# Shaping a nanobody against ribosomal protein uS11

The starting design is a nanobody that sits against a set of strands and an adjoining loop on small ribosomal subunit protein uS11 from Rickettsiales, making most of its contacts through CDR2. The structures here are computed, and so is every gain or loss in binding; none has been checked by experiment.

Target sequence: MAKKVVYSGIVHVVASFNNTYVCVTDLNGCVIAWSSSGANNFKGSKKSTPYAAQIAARSAITKAYDQYGLRAATVKISGPGAGRESAVRAVAEKVIVTAIEDRTPVPHNGTQPPKRRRI

Starting nanobody: QVQLVESGGALVQPGGSLRLSCAASGFSIKDKVTRWYRQAPGKEREWVAGMSDVFDIRSYEDSVKGRFTISRDDARNTVYLQMNSLKPEDTAVYYCNVMDDEDYWGQGTQVTVSS

Predicted structure:
Amino acid sequence: MAKKVVYSGIVHVVASFNNTYVCVTDLNGCVIAWSSSGANNFKGSKKSTPYAAQIAARSAITKAYDQYGLRAATVKISGPGAGRESAVRAVAEKVIVTAIEDRTPVPHNGTQPPKRRRI
Amino acid sequence: QVQLVESGGALVQPGGSLRLSCAASGFSIKDKVTRWYRQAPGKEREWVAGMSDVFDIRSYEDSVKGRFTISRDDARNTVYLQMNSLKPEDTAVYYCNVMDDEDYWGQGTQVTVSS
């Protein structure tokens, strides 16, 4: 039923201490794919492992690749969890990562803004 | 017991406004992805708007962008959809959706935009 093609999109990764959440949106922010380490049957402390994060990211990106034709993405990462790097690597297995934005919050009062990377 | 109840649907004239509410019980919406969908007669259900504080997302389908605003009040455990500049094309049953380990859906509220 989906006739929509999303060649370029945004992968959102939130790596918390006890889960890794991944969704893929188009450039307008419409969610086209979603997963988490919990949704992939990891339980308890295993939900926060780099491997569980890799599986969650692979699940979400594969859905977007297969169903919407995703080929390129900006990755927006936030949170302190161990799965950050593993999730980004899993995304890069399927699509070209055009930029990585670290959105980990910093206090607004007197600290540097979140840095951006251009690739 | 998890429940979502939509309210606020009504008959309005073109150009009018409505605010839909979706009250959640049995769980907190604070950390969840919340979305609004709609289904017009004879058409497939379509996504309208979504928000998530986890992902820092507030997003809208193109035909409603600038006219509809999704919001929520975590203290009241309620999601809202403010609909302005309503058009006959907006006539549909509007459904609240919350993503968790499984999706939860409300029963829907009818919005009719007609002269």

Residues are numbered sequentially along each chain, without an antibody numbering scheme. In CDR2, the binder's F55 lies against target residues H12, V14, Y21, V22, C23 and W34. Beside it, V54 meets the target's V14 and Y21, I57 meets H12, and S59 hydrogen-bonds to the backbone of G29. The binder's framework residue W47 rests on target C30, and its CDR3 residue M99 on target W34.

Each candidate is made from the running best and compared with it. Every replacement is in the binder.

## CDR2 and the surface beneath it

What happens when F55L and D56K are made together?

The pair is predicted to impair binding severely. The binder's F55 spreads its ring across the target's strands, whereas D56 only grazes target R103. Leucine offers less surface, and lysine brings a positive charge near an arginine. Either could be costly, but the candidate has no reliable pose and the two effects cannot be separated.

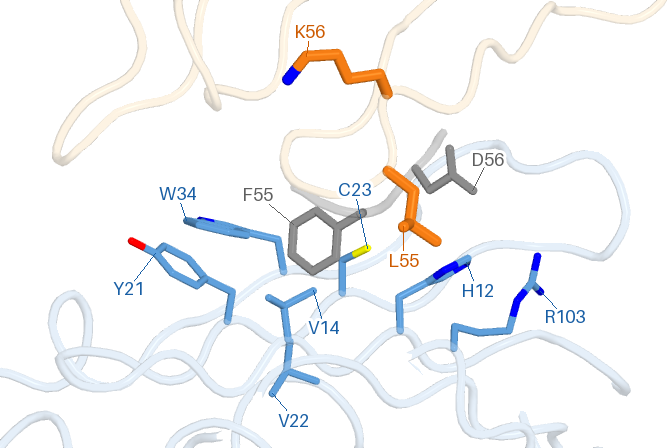
F55L and D56K, laid onto the earlier design's pose near target H12, Y21, W34 and R103, with old side chains gray, new ones orange and target residues blue. In every panel, a dashed line is a polar contact in that particular model; the discussion ignores those that don't recur across predictions.

How does S59I fare?

Predicted binding is greatly impaired. The binder's serine sits against target G29 and hydrogen-bonds to its backbone, and with isoleucine the complex can no longer be modelled with confidence. Isoleucine is bulkier and has no hydroxyl, so it is probably a poor fit for a spot so close to exposed backbone.

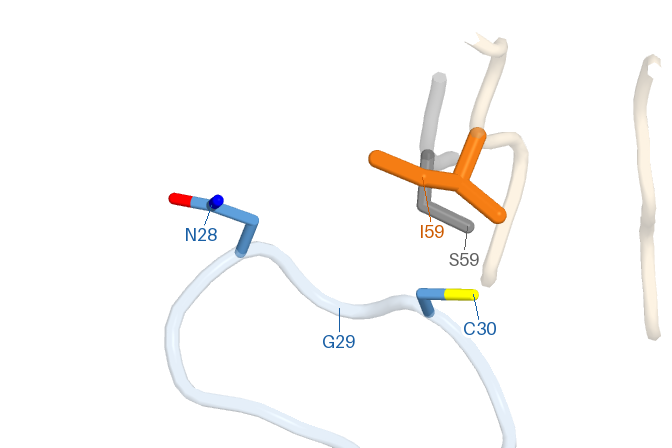
S59I beside target N28, G29 and C30.

What does I57N do?

It is predicted to impair binding sharply. The binder's I57 lays a branched hydrocarbon against target H12, while the asparagine candidate yields no dependable pose. The two side chains are similar in size, which suggests that nonpolar character or shape matters here.

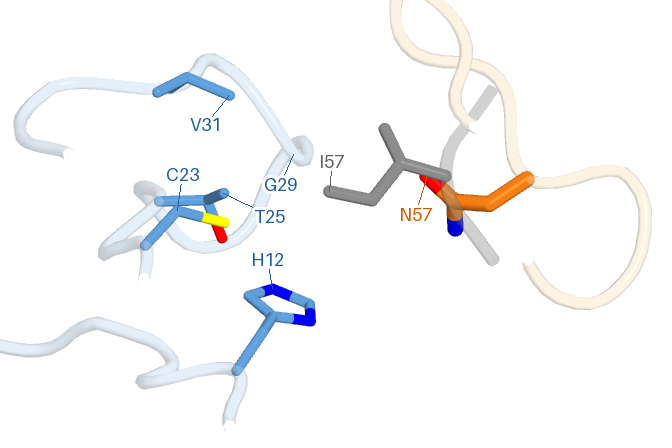
I57N, laid onto the earlier design's pose near target H12, C23 and T25.

What comes of combining V54L with F55D?

A large impairment of binding is predicted. The original residues together cover the target's V14 and Y21, and the candidate's placement is too uncertain to give new contacts. Putting a carboxylate on a largely nonpolar patch usually costs a good deal, because it must shed water. That is a plausible cause, though the longer leucine may contribute.

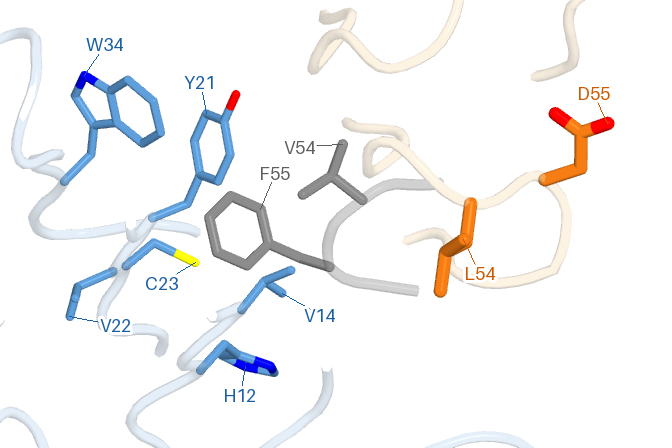
V54L and F55D, laid onto the earlier design's pose over target H12, V14, Y21 and W34.

And F55I with I57S?

These are predicted to impair binding. Both original side chains touch target H12, and the candidate has no trustworthy pose. Isoleucine keeps position 55 nonpolar but lacks the broad ring, and serine removes most of the hydrocarbon at 57. Lost surface is a likely explanation, with neither replacement singled out. The starting design remains the running best.

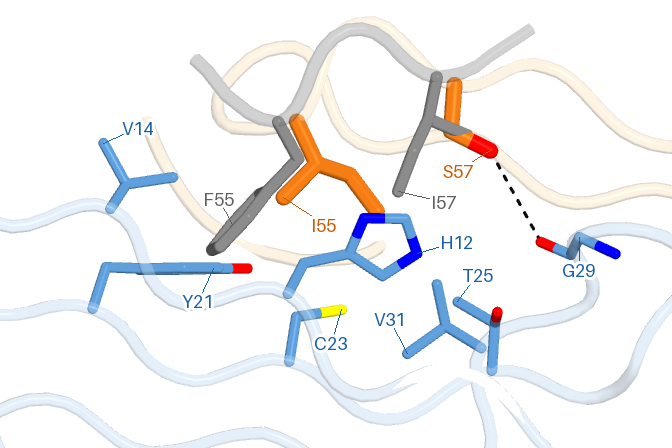
F55I and I57S near target H12, V14, Y21 and C23.

## CDR1 and the target from G29 to W34

What is the effect of R35K?

It is predicted to improve binding greatly, and the candidate becomes the running best. The binder's R35 has no consistent contact with the target, but K35 hydrogen-bonds to the backbone of target V31. The binder's W47 also gains contact with target G29. Both side chains are positive, so the difference is probably geometric: lysine's compact tip may reach the backbone where arginine's broad one does not fit.

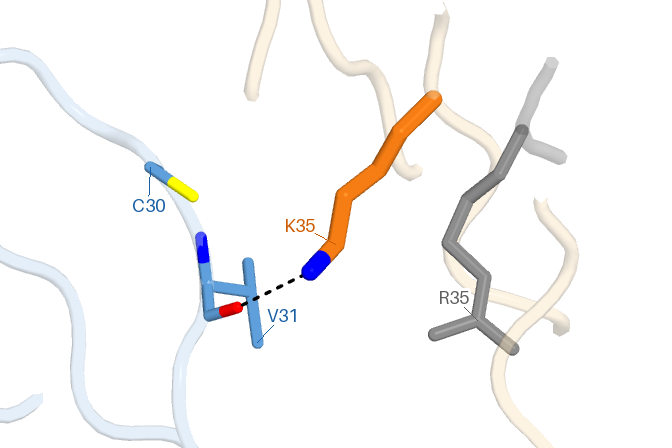
R35K next to target C30 and V31.

How do K35N and S59G behave as a pair?

They are predicted to impair binding heavily. In the running best, K35 bonds to the backbone of target V31 and S59 to that of G29. Asparagine has a shorter reach than lysine, and glycine has no side chain to bond with. No convincing pose emerges, and the cost could come from either replacement or both.

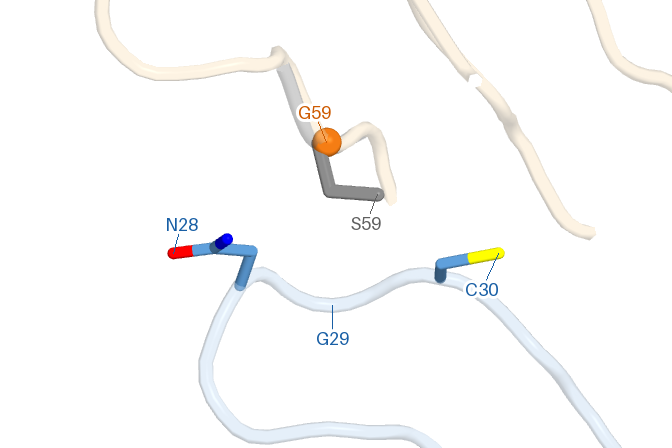
S59G, one of this candidate's replacements, laid onto the earlier design's pose beside target N28, G29 and C30.

What does T34S bring?

Binding is predicted to improve, so S34 joins K35 in the running best. Neither threonine nor serine keeps up any contact with the target. Elsewhere, the binder's D100 comes against target W34, and F55 regains the contact with that tryptophan seen in the starting design. Removing a methyl group may let the loops settle differently, but the contacts do not show how.

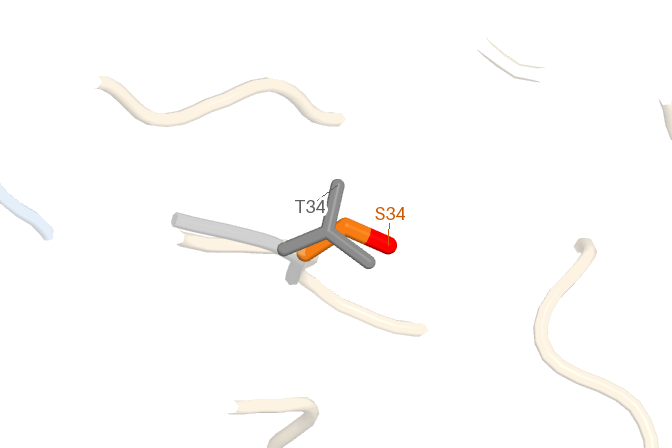
T34S, with no target residue close enough to be drawn.

What follows from K32L together with D100G?

The combination is predicted to improve binding, and both replacements are carried forward. The binder's K32 has no lasting target contact, whereas L32 lies against target W34. At position 100, the aspartate that rested on this tryptophan gives way to a glycine that only brushes it. The binder's M99 gains contact with target I32 and W34, and its D31 forms a hydrogen bond to target Y21.

The surroundings of the tryptophan thus become less charged and more hydrophobic, which should suit its large ring. How the gain divides between the two replacements is unknown.

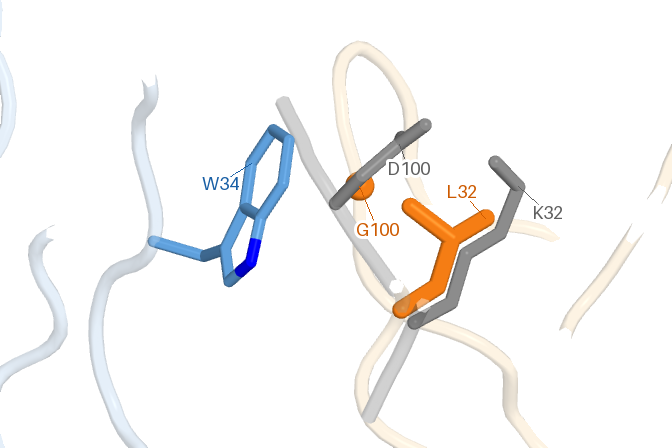
K32L and D100G around target W34.

## The flanks of F55

How does the interface respond to I57R?

The replacement is predicted to impair binding. Arginine keeps the contact that isoleucine makes with target H12 and adds a hydrogen bond to the backbone of target G29, so the contacts alone do not explain the loss. Possibly the new bond fails to repay the cost of confining a flexible, charged side chain where a compact nonpolar one fits.

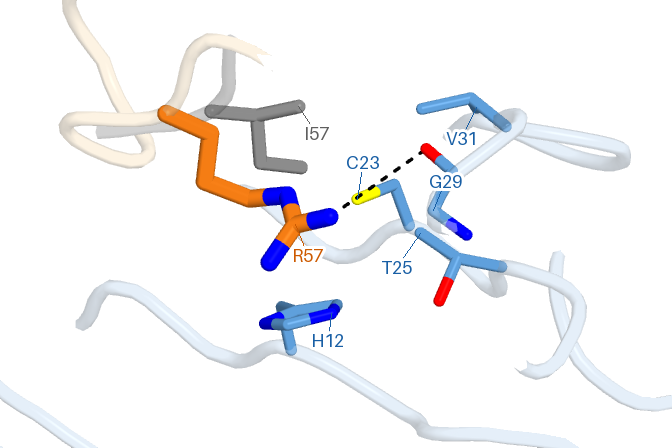
I57R near target H12, T25, G29 and V31.

What about V54I?

Predicted binding is essentially unchanged, and the running best keeps valine. Isoleucine covers the same target residues, V14 and Y21, although the hydrogen bond from the binder's D31 to Y21 disappears. The position appears to have room for an extra carbon without rewarding it.

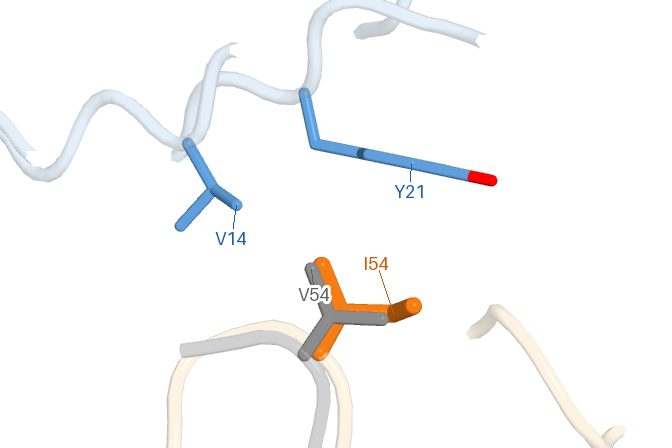
V54I against target V14 and Y21.

Where does I57Y lead?

Here the prediction is impaired binding. Tyrosine gives up isoleucine's contact with target H12, lying instead against G29 and V31 and hydrogen-bonding to the G29 backbone. The binder's S59 switches its own bond from the backbone of G29 to that of N28. As with arginine, a new hydrogen bond brings no net gain, which again suggests that this site prefers isoleucine's compact, nonpolar shape.

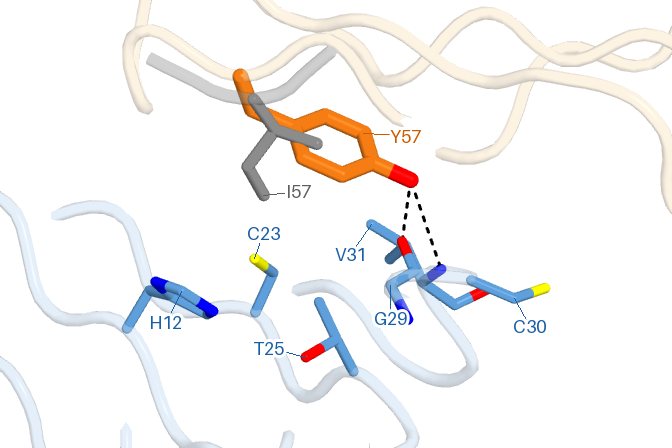
I57Y among target H12, G29, C30 and V31.

## Across the CDR loops

What results from D31S with F55S?

This candidate is predicted to impair binding drastically. In the running best, D31 touches and hydrogen-bonds to target Y21, while F55 covers the strands around it. With serines at both positions, the binder cannot be placed reliably. Losing the ring is the likelier cause, since the D31 bond vanishes with little consequence in V54I, but neither serine is tested alone.

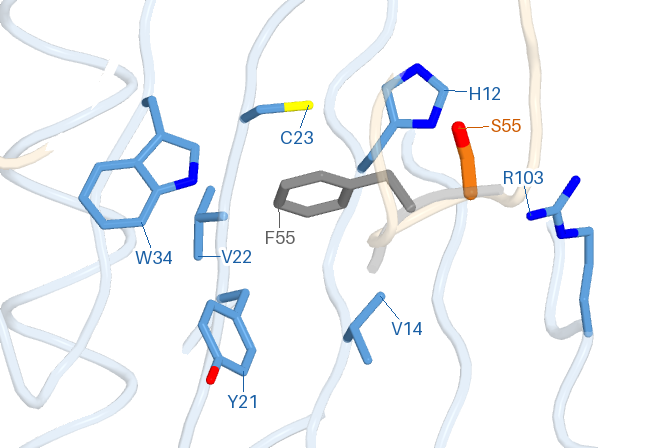
F55S, one of this candidate's replacements, laid onto the earlier design's pose near target H12, V14, Y21 and W34.

How does K35W turn out?

Binding is predicted to be badly impaired. The binder's lysine bonds to the backbone of target V31, and the tryptophan candidate has no credible pose. A rigid double ring is unlikely to reproduce that bond and may crowd the site. Together with the arginine and asparagine designs, this points to a need for a long, slender donor.

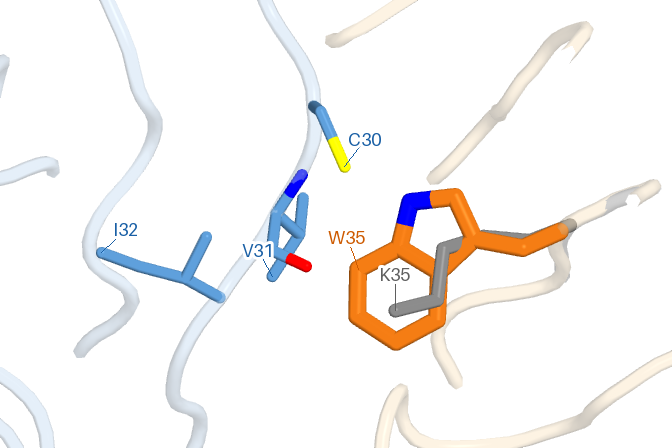
K35W, laid onto the earlier design's pose beside target C30, V31 and I32.

What changes with G100I?

Modelling predicts a major impairment of binding. Like glycine, isoleucine only skims target W34. The backbone of the binder's M99 gains a hydrogen bond to that tryptophan, but D31 loses its bond to target Y21, and I57 loses touch with target H12. Such distant changes suggest that the added bulk reshapes CDR3 and shifts the binder.

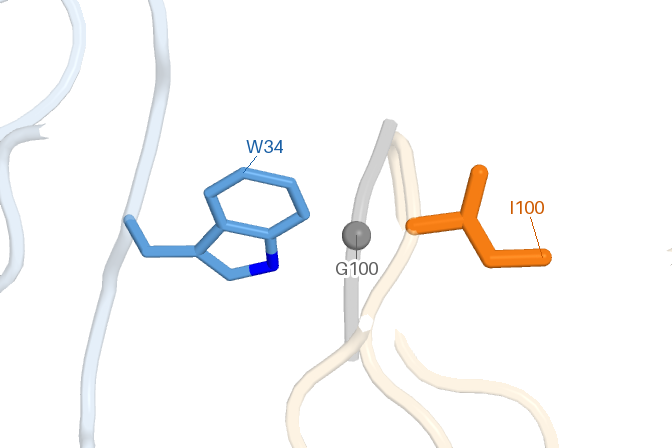
G100I beside target W34.

What does I57P make of its site?

Proline is predicted to impair binding by a wide margin. The binder's isoleucine rests on target H12, and no well-supported pose is found once it is replaced. Proline is nonpolar, but it reaches less far, restricts the backbone and removes an amide hydrogen. Position 57 therefore seems to need the right shape as well as hydrophobicity.

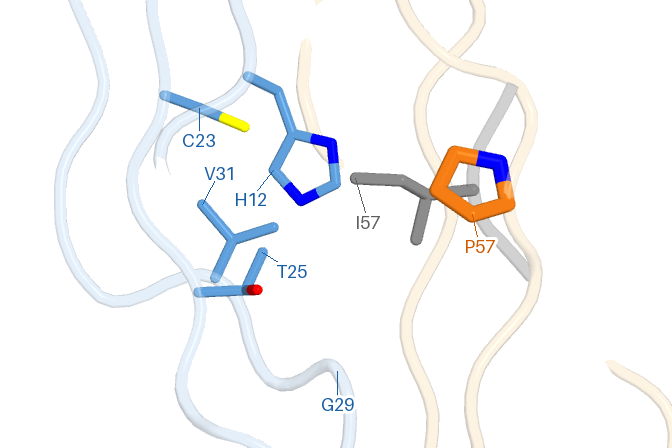
I57P, laid onto the earlier design's pose near target H12, C23 and T25.

And what is the outcome of G100L?

It is predicted to impair binding, though less than G100I. Leucine makes only the same glancing contact with target W34 as glycine. The binder's M99 backbone again bonds to that tryptophan, while D31 loses its bond to target Y21 and D101 leaves target A39. Both bulky replacements seem to disturb their surroundings without adding useful surface, so glycine stays.

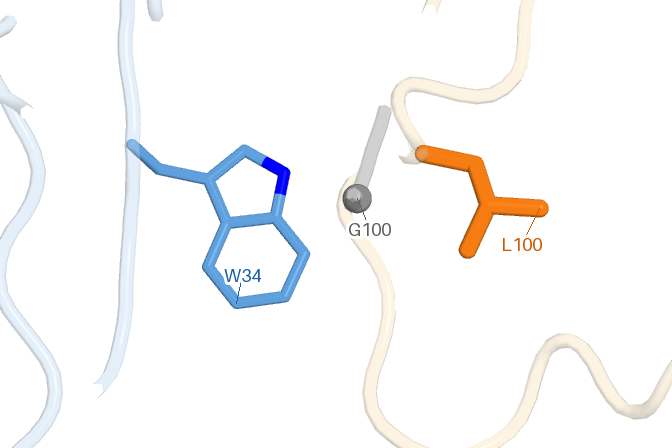
G100L beside target W34.

## The whole interface

The best design overall carries K32L, T34S, R35K and D100G. It has a confidently modelled interface and is predicted to bind far better than the starting design.

Final nanobody: QVQLVESGGALVQPGGSLRLSCAASGFSIKDLVSKWYRQAPGKEREWVAGMSDVFDIRSYEDSVKGRFTISRDDARNTVYLQMNSLKPEDTAVYYCNVMGDEDYWGQGTQVTVSS

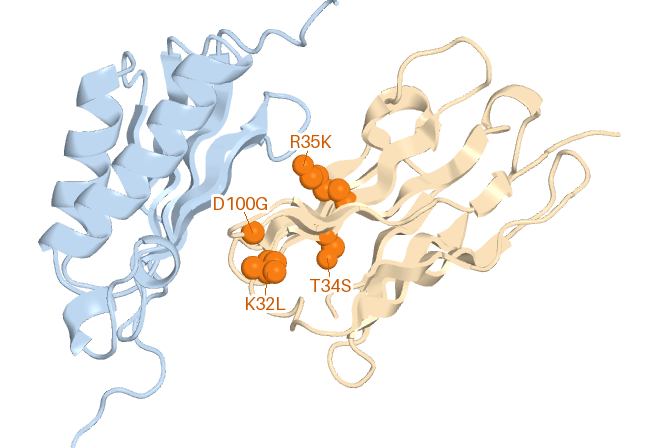
The final complex, with the target pale blue, the binder pale orange and the side chains that differ from the start shown as orange spheres.

On the target's strands, the predictions favor keeping the binder's broad aromatic F55, although it is only ever replaced alongside another residue. They favor valine or isoleucine at 54, over target V14 and Y21, and isoleucine at 57, against target H12. Around target W34 they favor nonpolar cover from the binder's L32, V33 and M99, with glycine at 100 and serine at 34, away from the target.

Along the target's exposed backbone, they favor well-placed hydrogen-bonding side chains: the binder's K35 for V31 and S59 for G29, with W47 resting on the neighbouring loop. They disfavor bulky groups at 35, 59 and 100, and polar, aromatic or proline residues at 57, even where such a replacement adds a hydrogen bond.